User: What is the target, and what are the starting sequences?

Reply: The target is the sulfur reduction protein DsrE from an unclassified Candidatus Heimdallarchaeota, possibly just one domain of it. The binder is a nanobody, numbered sequentially along its chain rather than by an antibody scheme.

Target: MPQKILIMVTFGEDYPDRYEPPLHLATLSATLDTEVQMVYTMQGGLLLKKGTAQRVIAGVGKQPYIELVREVKEFGVKVYVCSPTLERYGLTKDDFIDEVDDIVGGMYAVTEALDADLVFTF

Starting nanobody: QVQLVESGGGLVQPGGSLRLSCVDSRSIKDADLMNWYRQAPGKERELVAALAAGGSTKYADSVKGRFTISRDNAKNTVYLQMRDLKPEDTAVYYCNLRPYDSFGRRPWGQGTQVTVSS

Modelled complex:
Amino acid sequence: MPQKILIMVTFGEDYPDRYEPPLHLATLSATLDTEVQMVYTMQGGLLLKKGTAQRVIAGVGKQPYIELVREVKEFGVKVYVCSPTLERYGLTKDDFIDEVDDIVGGMYAVTEALDADLVFTF
Amino acid sequence: QVQLVESGGGLVQPGGSLRLSCVDSRSIKDADLMNWYRQAPGKERELVAALAAGGSTKYADSVKGRFTISRDNAKNTVYLQMRDLKPEDTAVYYCNLRPYDSFGRRPWGQGTQVTVSS
Repeated sequence: MPQKILIMVTFGEDYPDRYEPPLHLATLSATLDTEVQMVYTMQGGLLLKKGTAQRVIAGVGKQPYIELVREVKEFGVKVYVCSPTLERYGLTKDDFIDEVDDIVGGMYAVTEALDADLVFTF
Repeated sequence: QVQLVESGGGLVQPGGSLRLSCVDSRSIKDADLMNWYRQAPGKERELVAALAAGGSTKYADSVKGRFTISRDNAKNTVYLQMRDLKPEDTAVYYCNLRPYDSFGRRPWGQGTQVTVSS
């Protein structure tokens, strides 16, 4: 039975030093035959907006954030945005990059965290 | 300067075997993840196999049981052993390393061509 890992991303674009570690951990986790989910909440959801994800970069010579997200998707990682982000900023699902698998609520985050073997929060 | 060189490709009949090599001029022991990708004409590049520093692996469903990724740190080499090759395995194969401190920077090599044809 595969173990489950949940990764919560709470930071927004003003913290470029934080862009890469959660996504790197997601890909490493996927090599352990685990089910990996990422939930972007708070300002984290704003990183996945169309335009934003293509523009923001962790540092000089690095790839746009959208390319990092695409890579984790290649490893089978599921990517979600929490619905309070959409409500707070007047957004709809169409405002997010196609790599977002779905919009989820707070109860989803709680139930998946209770069911996860590991939870990382960034 | 990181230099990745893929080799070992060639023309092979269906059911045949090849071993691809990826040699880095620097130590591969600093890589958290070592990957093989492939790109067939007209298709997007896809992950074929991944080897994490701790020894765990991941394979695309289409190659499970036929391909094996491995490494030899002393020779600074990552391998992809391919067995029971099929025409759908025809592609240019690329090696890519993901160093811990350089996440997001993945210079591609020129790749090595694998052609499976009767």

User: Where is the site?

Reply: It is mostly helical, spanning target residues D17 to L32 and L68 to F75, with loop residues K62 and Q63 alongside. Every structure and outcome here is a computed prediction, not a laboratory measurement. Each step edits the best design so far, called the reference.

User: The first step is D32L+K58Y. Binder D32 hydrogen-bonds to target H24, while binder K58 lies against target A30 and F75 and bonds to F75's backbone. Would I expect to regret ordering it?

Reply: Probably; predicted binding gets worse, so the start remains the reference. No reliable pose emerges. Leucine cannot make the aspartate's hydrogen bond, but either edit could be responsible.

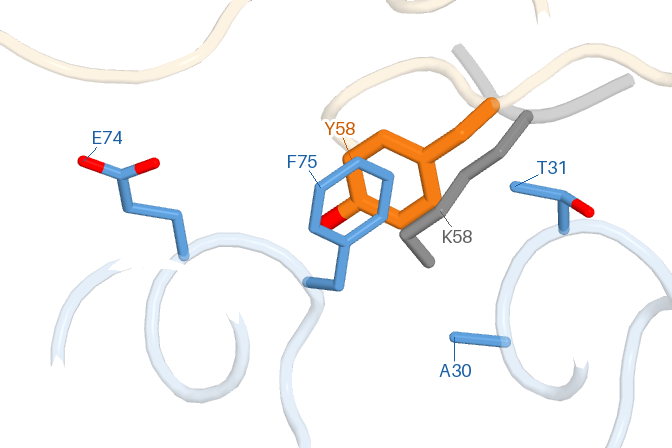
K58Y near target A30, T31, E74 and F75, with the old side chain gray, the new one orange and target residues blue. In every panel, a dashed line is a polar contact in that particular model; the text counts only contacts that most of the models share.

User: In D32A+R98K, D32 changes along with CDR3's R98, which touches target H24, hydrogen-bonds to T27 and forms a salt bridge with E71. Does predicted binding weaken or strengthen?

Reply: It weakens, and the placement is uncertain. Lysine keeps the charge, but both edits reduce hydrogen-bonding capacity, which may matter.

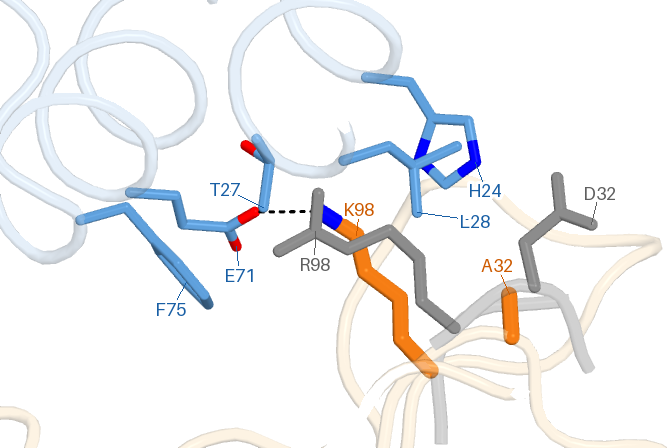
R98K+D32A near target H24, T27 and E71.

User: Binder L33 rests on target L28 and F75, and binder A52 on T31. Would L33R+A52F help or hurt the modelled interaction?

Reply: Hurt, badly, with no dependable pose. A charge beside hydrophobic residues and a large ring replacing a methyl group are both plausible causes.

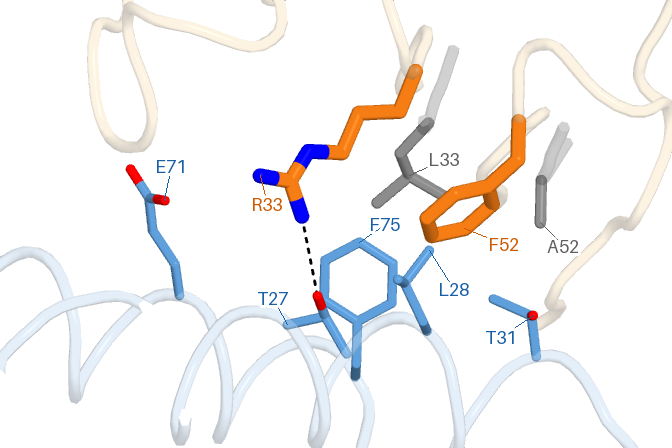
L33R+A52F near target L28, T31 and F75.

User: Binder T57 only grazes target T31, and binder Y100 has no consistent contact. Would you keep T57H+Y100D or drop it?

Reply: Keep it; predicted binding improves, making this the reference. Neither new residue adds a contact. Binder R98 even loses target H24 and T27, and F103 leaves E20, so the contacts don't explain the gain.

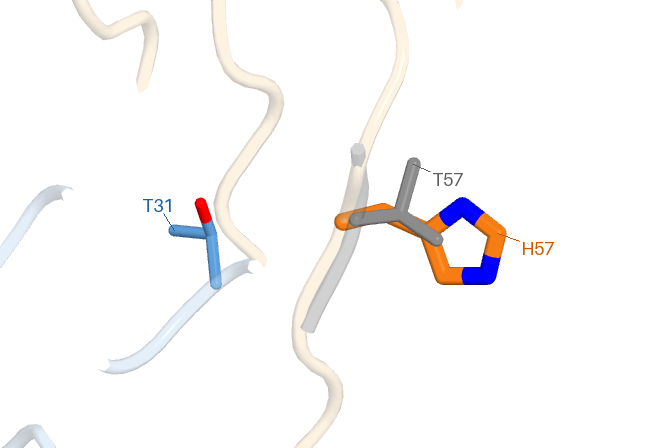
T57H beside target T31.

User: Binder K58 now lies against target T31 and F75, and binder F103 brushes V60. Is K58L+F103W an order the predictions would have me regret?

Reply: Probably; modelled binding declines. L58 keeps the same neighbors, W103 settles against target P21, H24 and L25, and R98 regains H24 and T27. The added contacts leave the decline unexplained.

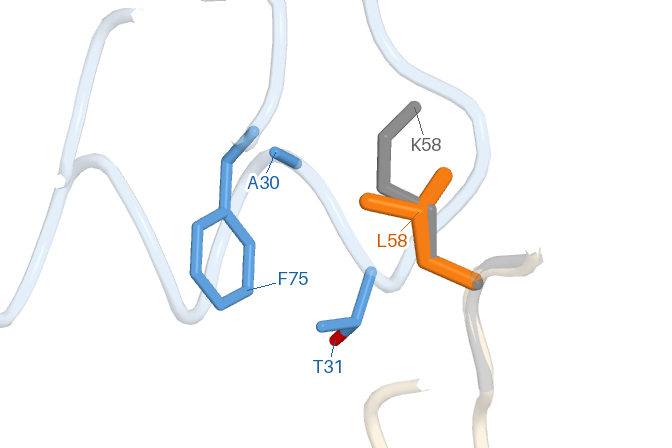
K58L near target A30, T31 and F75.

User: Binder R98 pairs with target E71, S102 has no lasting contact, and G104 skims target G61. Is R98G+S102F+G104S predicted to strengthen or weaken binding?

Reply: To weaken it greatly. F102 reaches target P21 and L25 and S104 brushes K62, but G98 holds nothing. Losing the salt bridge with nothing in its place may be costly, and moving a glycine could alter the loop.

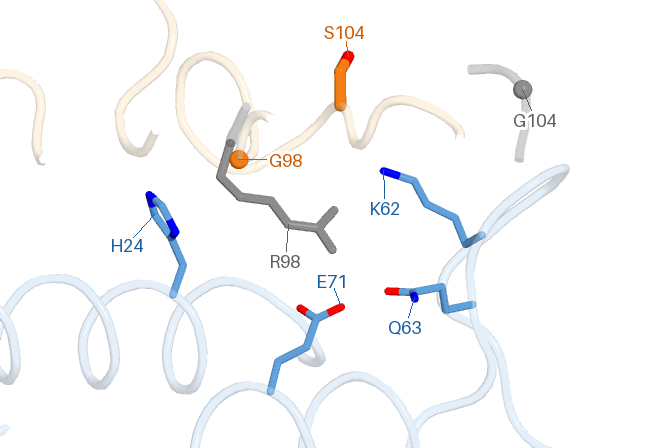
R98G+G104S near target H24, K62, Q63 and E71.

User: Binder L33 sits on target L28 and F75, A52 grazes T31, and R105 lies against G61. Should I expect L33V+A52T+R105L to help or hurt?

Reply: Expect it to hurt a lot. No convincing pose forms. Valine may be too short to replace leucine, though the other edits cloud that inference.

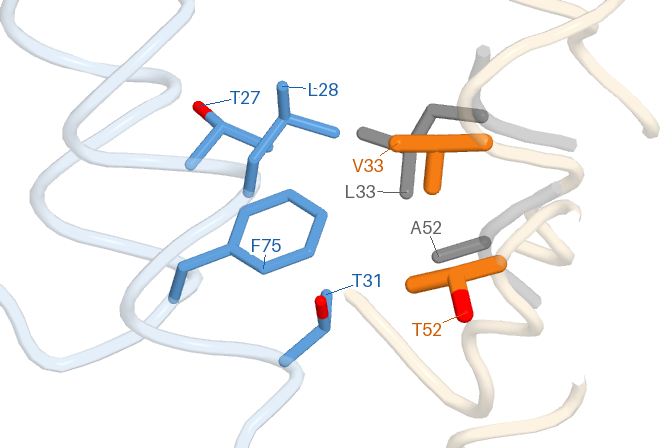
L33V+A52T near target L28, T31 and F75.

User: L33Y+R98E changes that same leucine and the arginine paired with target E71. Keep or drop?

Reply: Drop it; predicted binding suffers severely, and the pose is unresolved. Glutamate would plausibly repel E71, and tyrosine may crowd the leucine's space.

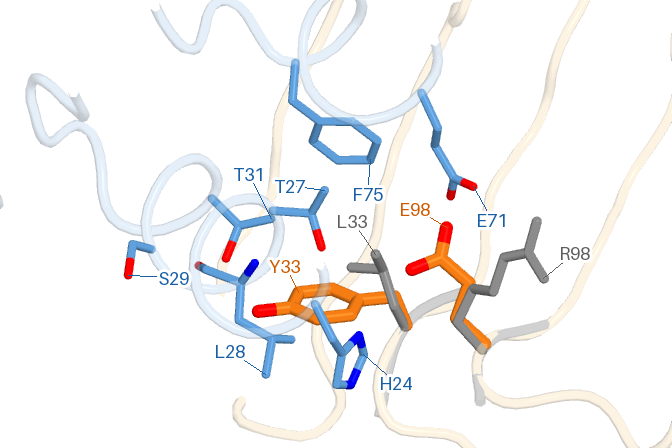
L33Y+R98E, laid onto the earlier design's pose, near target L28, E71 and F75.

User: R98I+S102P replaces the arginine bridging to target E71 and a serine with no stable contact. Am I likely to regret it?

Reply: No, predicted binding improves, and this becomes the reference. I98 nestles against target E71 and F75, and P102 against P21 and H24. Binder D100's backbone now bonds to H24 and framework Y37 bonds to E74, while D32 loses its H24 bond. Nonpolar packing may make up for the salt bridge, and proline may stiffen CDR3 usefully, but their contributions can't be separated.

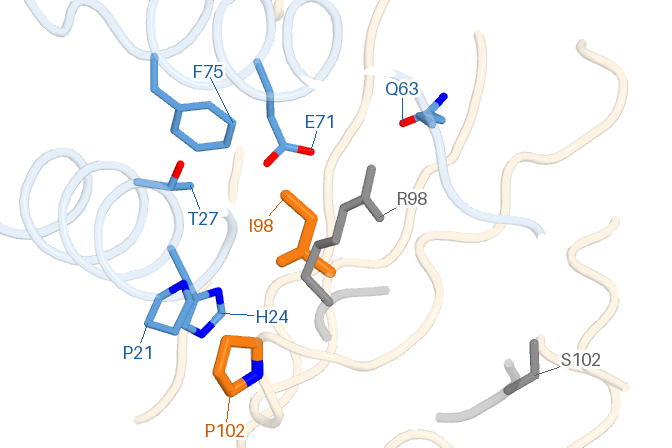
R98I+S102P near target P21, H24, E71 and F75.

User: Binder A50 touches target F75, as does I98, which also meets E71. Does A50G+I98V come out weaker or stronger in the model?

Reply: Weaker. G50 loses its contact, V98 merely brushes target H24, and binder R106 stops packing against E71. Each edit removes a carbon, probably leaving F75 less well covered.

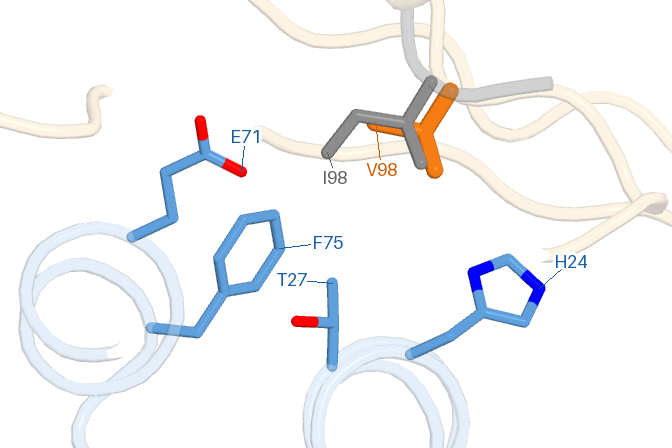
I98V near target H24, E71 and F75.

User: Binder N35 lightly touches target F75, and D100's backbone bonds to H24. Would N35R+D100S help or hurt, computationally?

Reply: Hurt, heavily, leaving no trustworthy pose. Serine could in principle keep a backbone bond, so a long, charged arginine beside F75 is a suspect, though an unproven one.

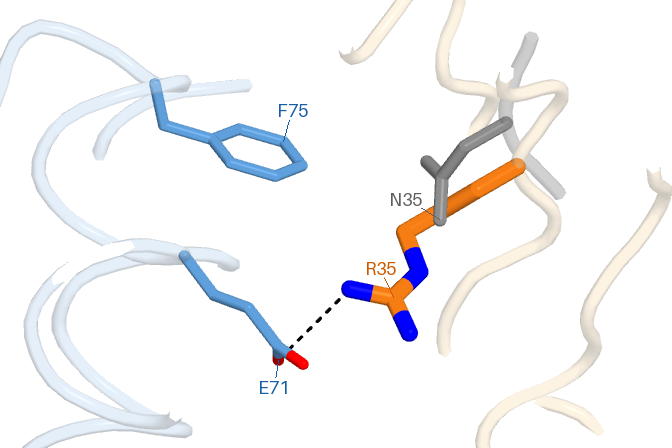
N35R near target E71 and F75.

User: Binder A52 rests against target T31, and binder S56 hydrogen-bonds to it. Is A52S+S56F one to keep or drop?

Reply: Drop it; expected binding falls. F56 reaches target L32 but cannot make the serine's side-chain bond, S52 only skims T31, and binder D100 loses its H24 bond. The new packing apparently fails to compensate.

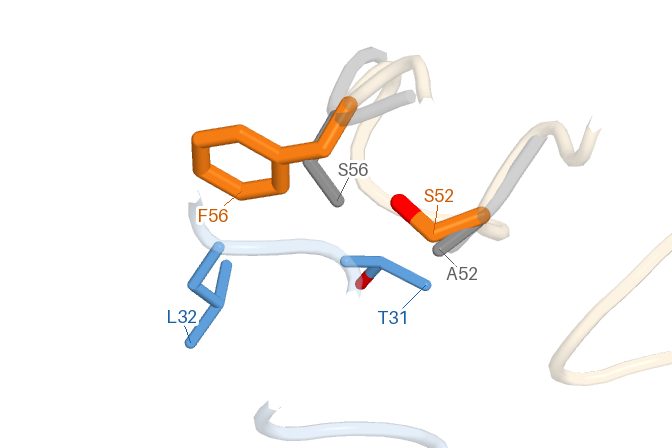
S56F+A52S near target T31 and L32.

User: Binder A53 and D101 have no regular contacts, while F103 lies on target P21 and bonds to K62 through its backbone. Would I expect to regret A53G+D101S+F103Y?

Reply: No, modelled binding improves, and this is the new reference. Y103 keeps those contacts and adds a hydrogen bond to target D17's backbone. S101 grazes H24, G53 stays clear, and binder R106 gains an H24 bond, though A52 and S56 give up some contact with T31. The tyrosine hydroxyl may contribute, as may removing a negative charge near an acidic surface.

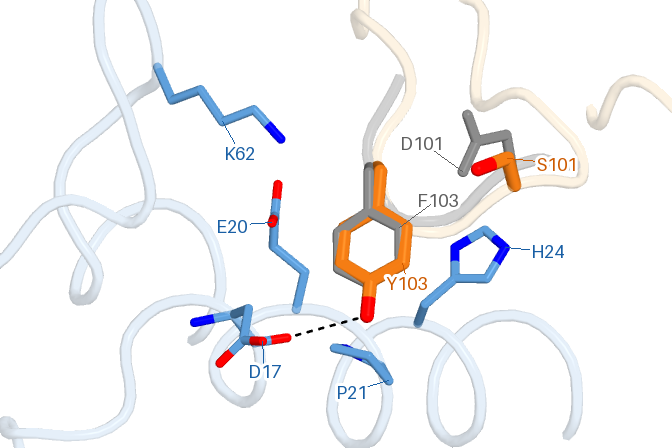
F103Y+D101S near target D17, P21, H24 and K62.

User: D100E+Y103N changes the residue whose backbone bonds to target H24 and the tyrosine spanning D17, P21 and K62. Does computed binding strengthen or weaken?

Reply: It weakens sharply. E100 has no stable contact, N103 just brushes K62, and binder I98 comes off E71 and F75. This suggests a rearrangement across CDR3.

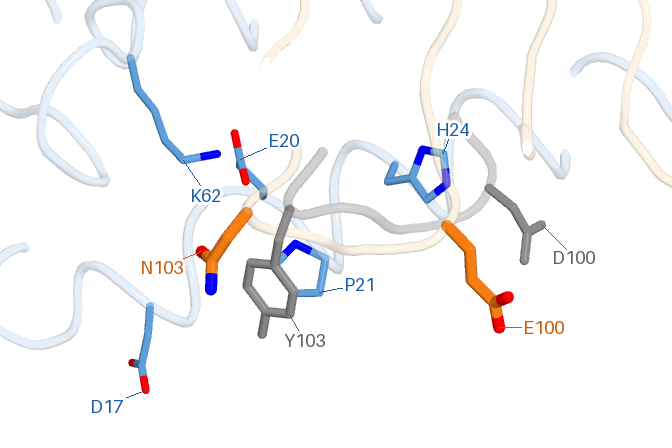
Y103N+D100E near target D17, P21, H24 and K62.

User: With binder I98 on target E71 and F75, and D100 bonded to H24, is I98M+D100S predicted to help or hurt?

Reply: To hurt. M98 lies against target H24 and T27 instead, and S100 only grazes H24. Hydrophobicity alone seems insufficient at 98, although the lost backbone bond could also account for this.

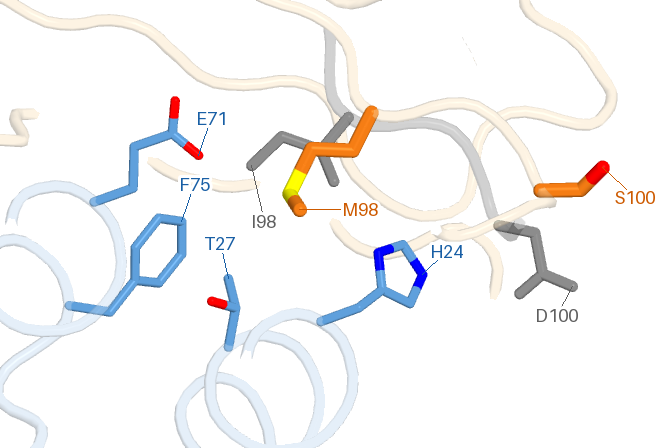
I98M+D100S near target H24, T27, E71 and F75.

User: Binder L33 now touches target T31 and F75, S56 bonds to T31's backbone, and Y103 spans D17, P21 and K62. Keep or drop L33F+S56W+Y103F?

Reply: Drop it; predicted binding falls steeply, with no credible pose. The larger rings may crowd T31, and phenylalanine lacks the hydroxyl for D17.

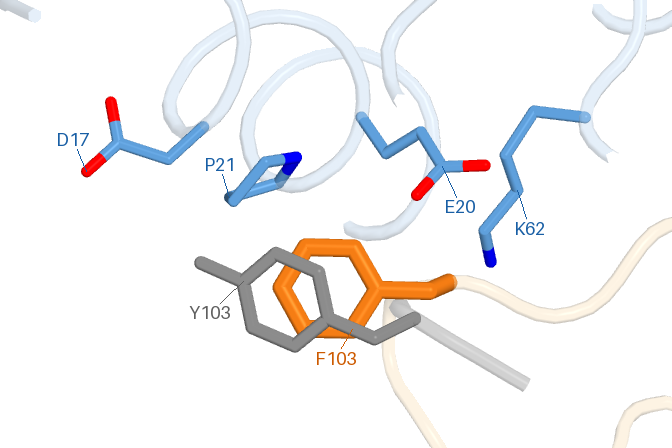
Y103F near target D17, E20, P21 and K62.

User: I98Y+Y103F alters the isoleucine on target E71 and F75 along with that same tyrosine. Would the predictions make me regret it?

Reply: Very probably; modelled binding is much worse. Y98 bonds to target H24 and T27 and touches L28, rather than sitting on E71 and F75. F103 retains only P21, and binder R106 switches its bond from H24 to Q63. The new bonds seem a poor exchange for those lost.

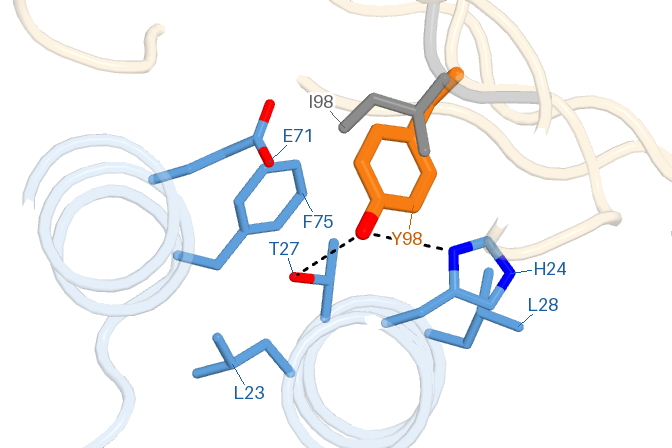
I98Y near target H24, T27, L28, E71 and F75.

User: Binder D100 bonds to target H24, P102 lies on E20, P21 and H24, and Y103 spans D17, P21 and K62. Is predicted binding weaker or stronger with D100F+P102S+Y103F?

Reply: Far weaker. F100 finds no steady partner, S102 and F103 make only glancing contacts, and binder I98 leaves E71 and F75. Losing the proline may loosen the loop, but any of the edits could contribute.

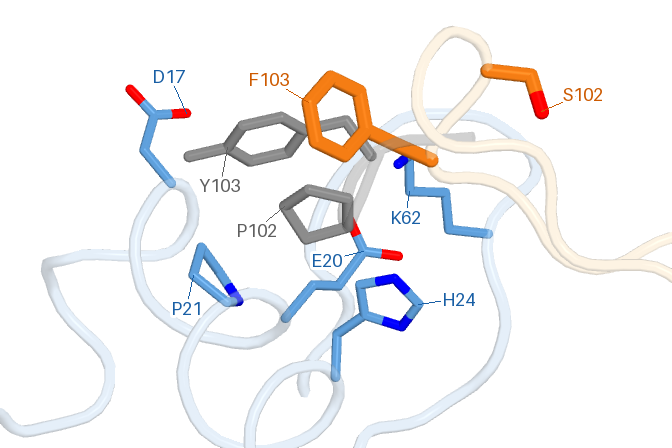
Y103F+P102S near target E20, P21, H24 and K62.

User: Which design is best overall?

Reply: The reference carrying A53G+T57H+R98I+Y100D+D101S+S102P+F103Y. It is predicted to bind far better than the start, with moderate confidence in its interface.

Final nanobody: QVQLVESGGGLVQPGGSLRLSCVDSRSIKDADLMNWYRQAPGKERELVAALAGGGSHKYADSVKGRFTISRDNAKNTVYLQMRDLKPEDTAVYYCNLIPDSPYGRRPWGQGTQVTVSS

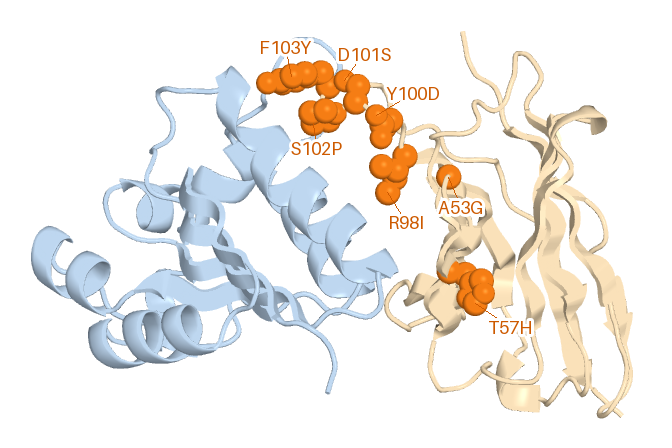
The final complex, with the target pale blue, the binder pale orange and side chains that differ from the start as orange spheres.

User: What does this target want from a binder?

Reply: The predictions favor nonpolar cover for target F75, supplied by binder L33, L47, A50 and I98, with K58 alongside bonding to its backbone. Positive residues suit the neighboring acids: binder R45 pairs with E74, and R106 with E71. Binder Y37 also rests on E74, and a small polar S56 bonds to target T31's backbone.

In CDR3, they favor proline at 102 against target E20, P21 and H24, with the backbones of P99 and D100 and the side chain of R106 bonding to H24. Tyrosine at 103 offers a ring for P21 and a hydroxyl for D17's backbone.

They disfavor replacing L33, adding bulk at 35, 52 or 56, and exchanging I98 for a smaller, more flexible or aromatic residue. Negative charge at 98 and losing the tyrosine at 103 also accompany poorer predictions. Every step combines edits, so these preferences are inferences, and extra contacts alone do not reliably improve predicted binding.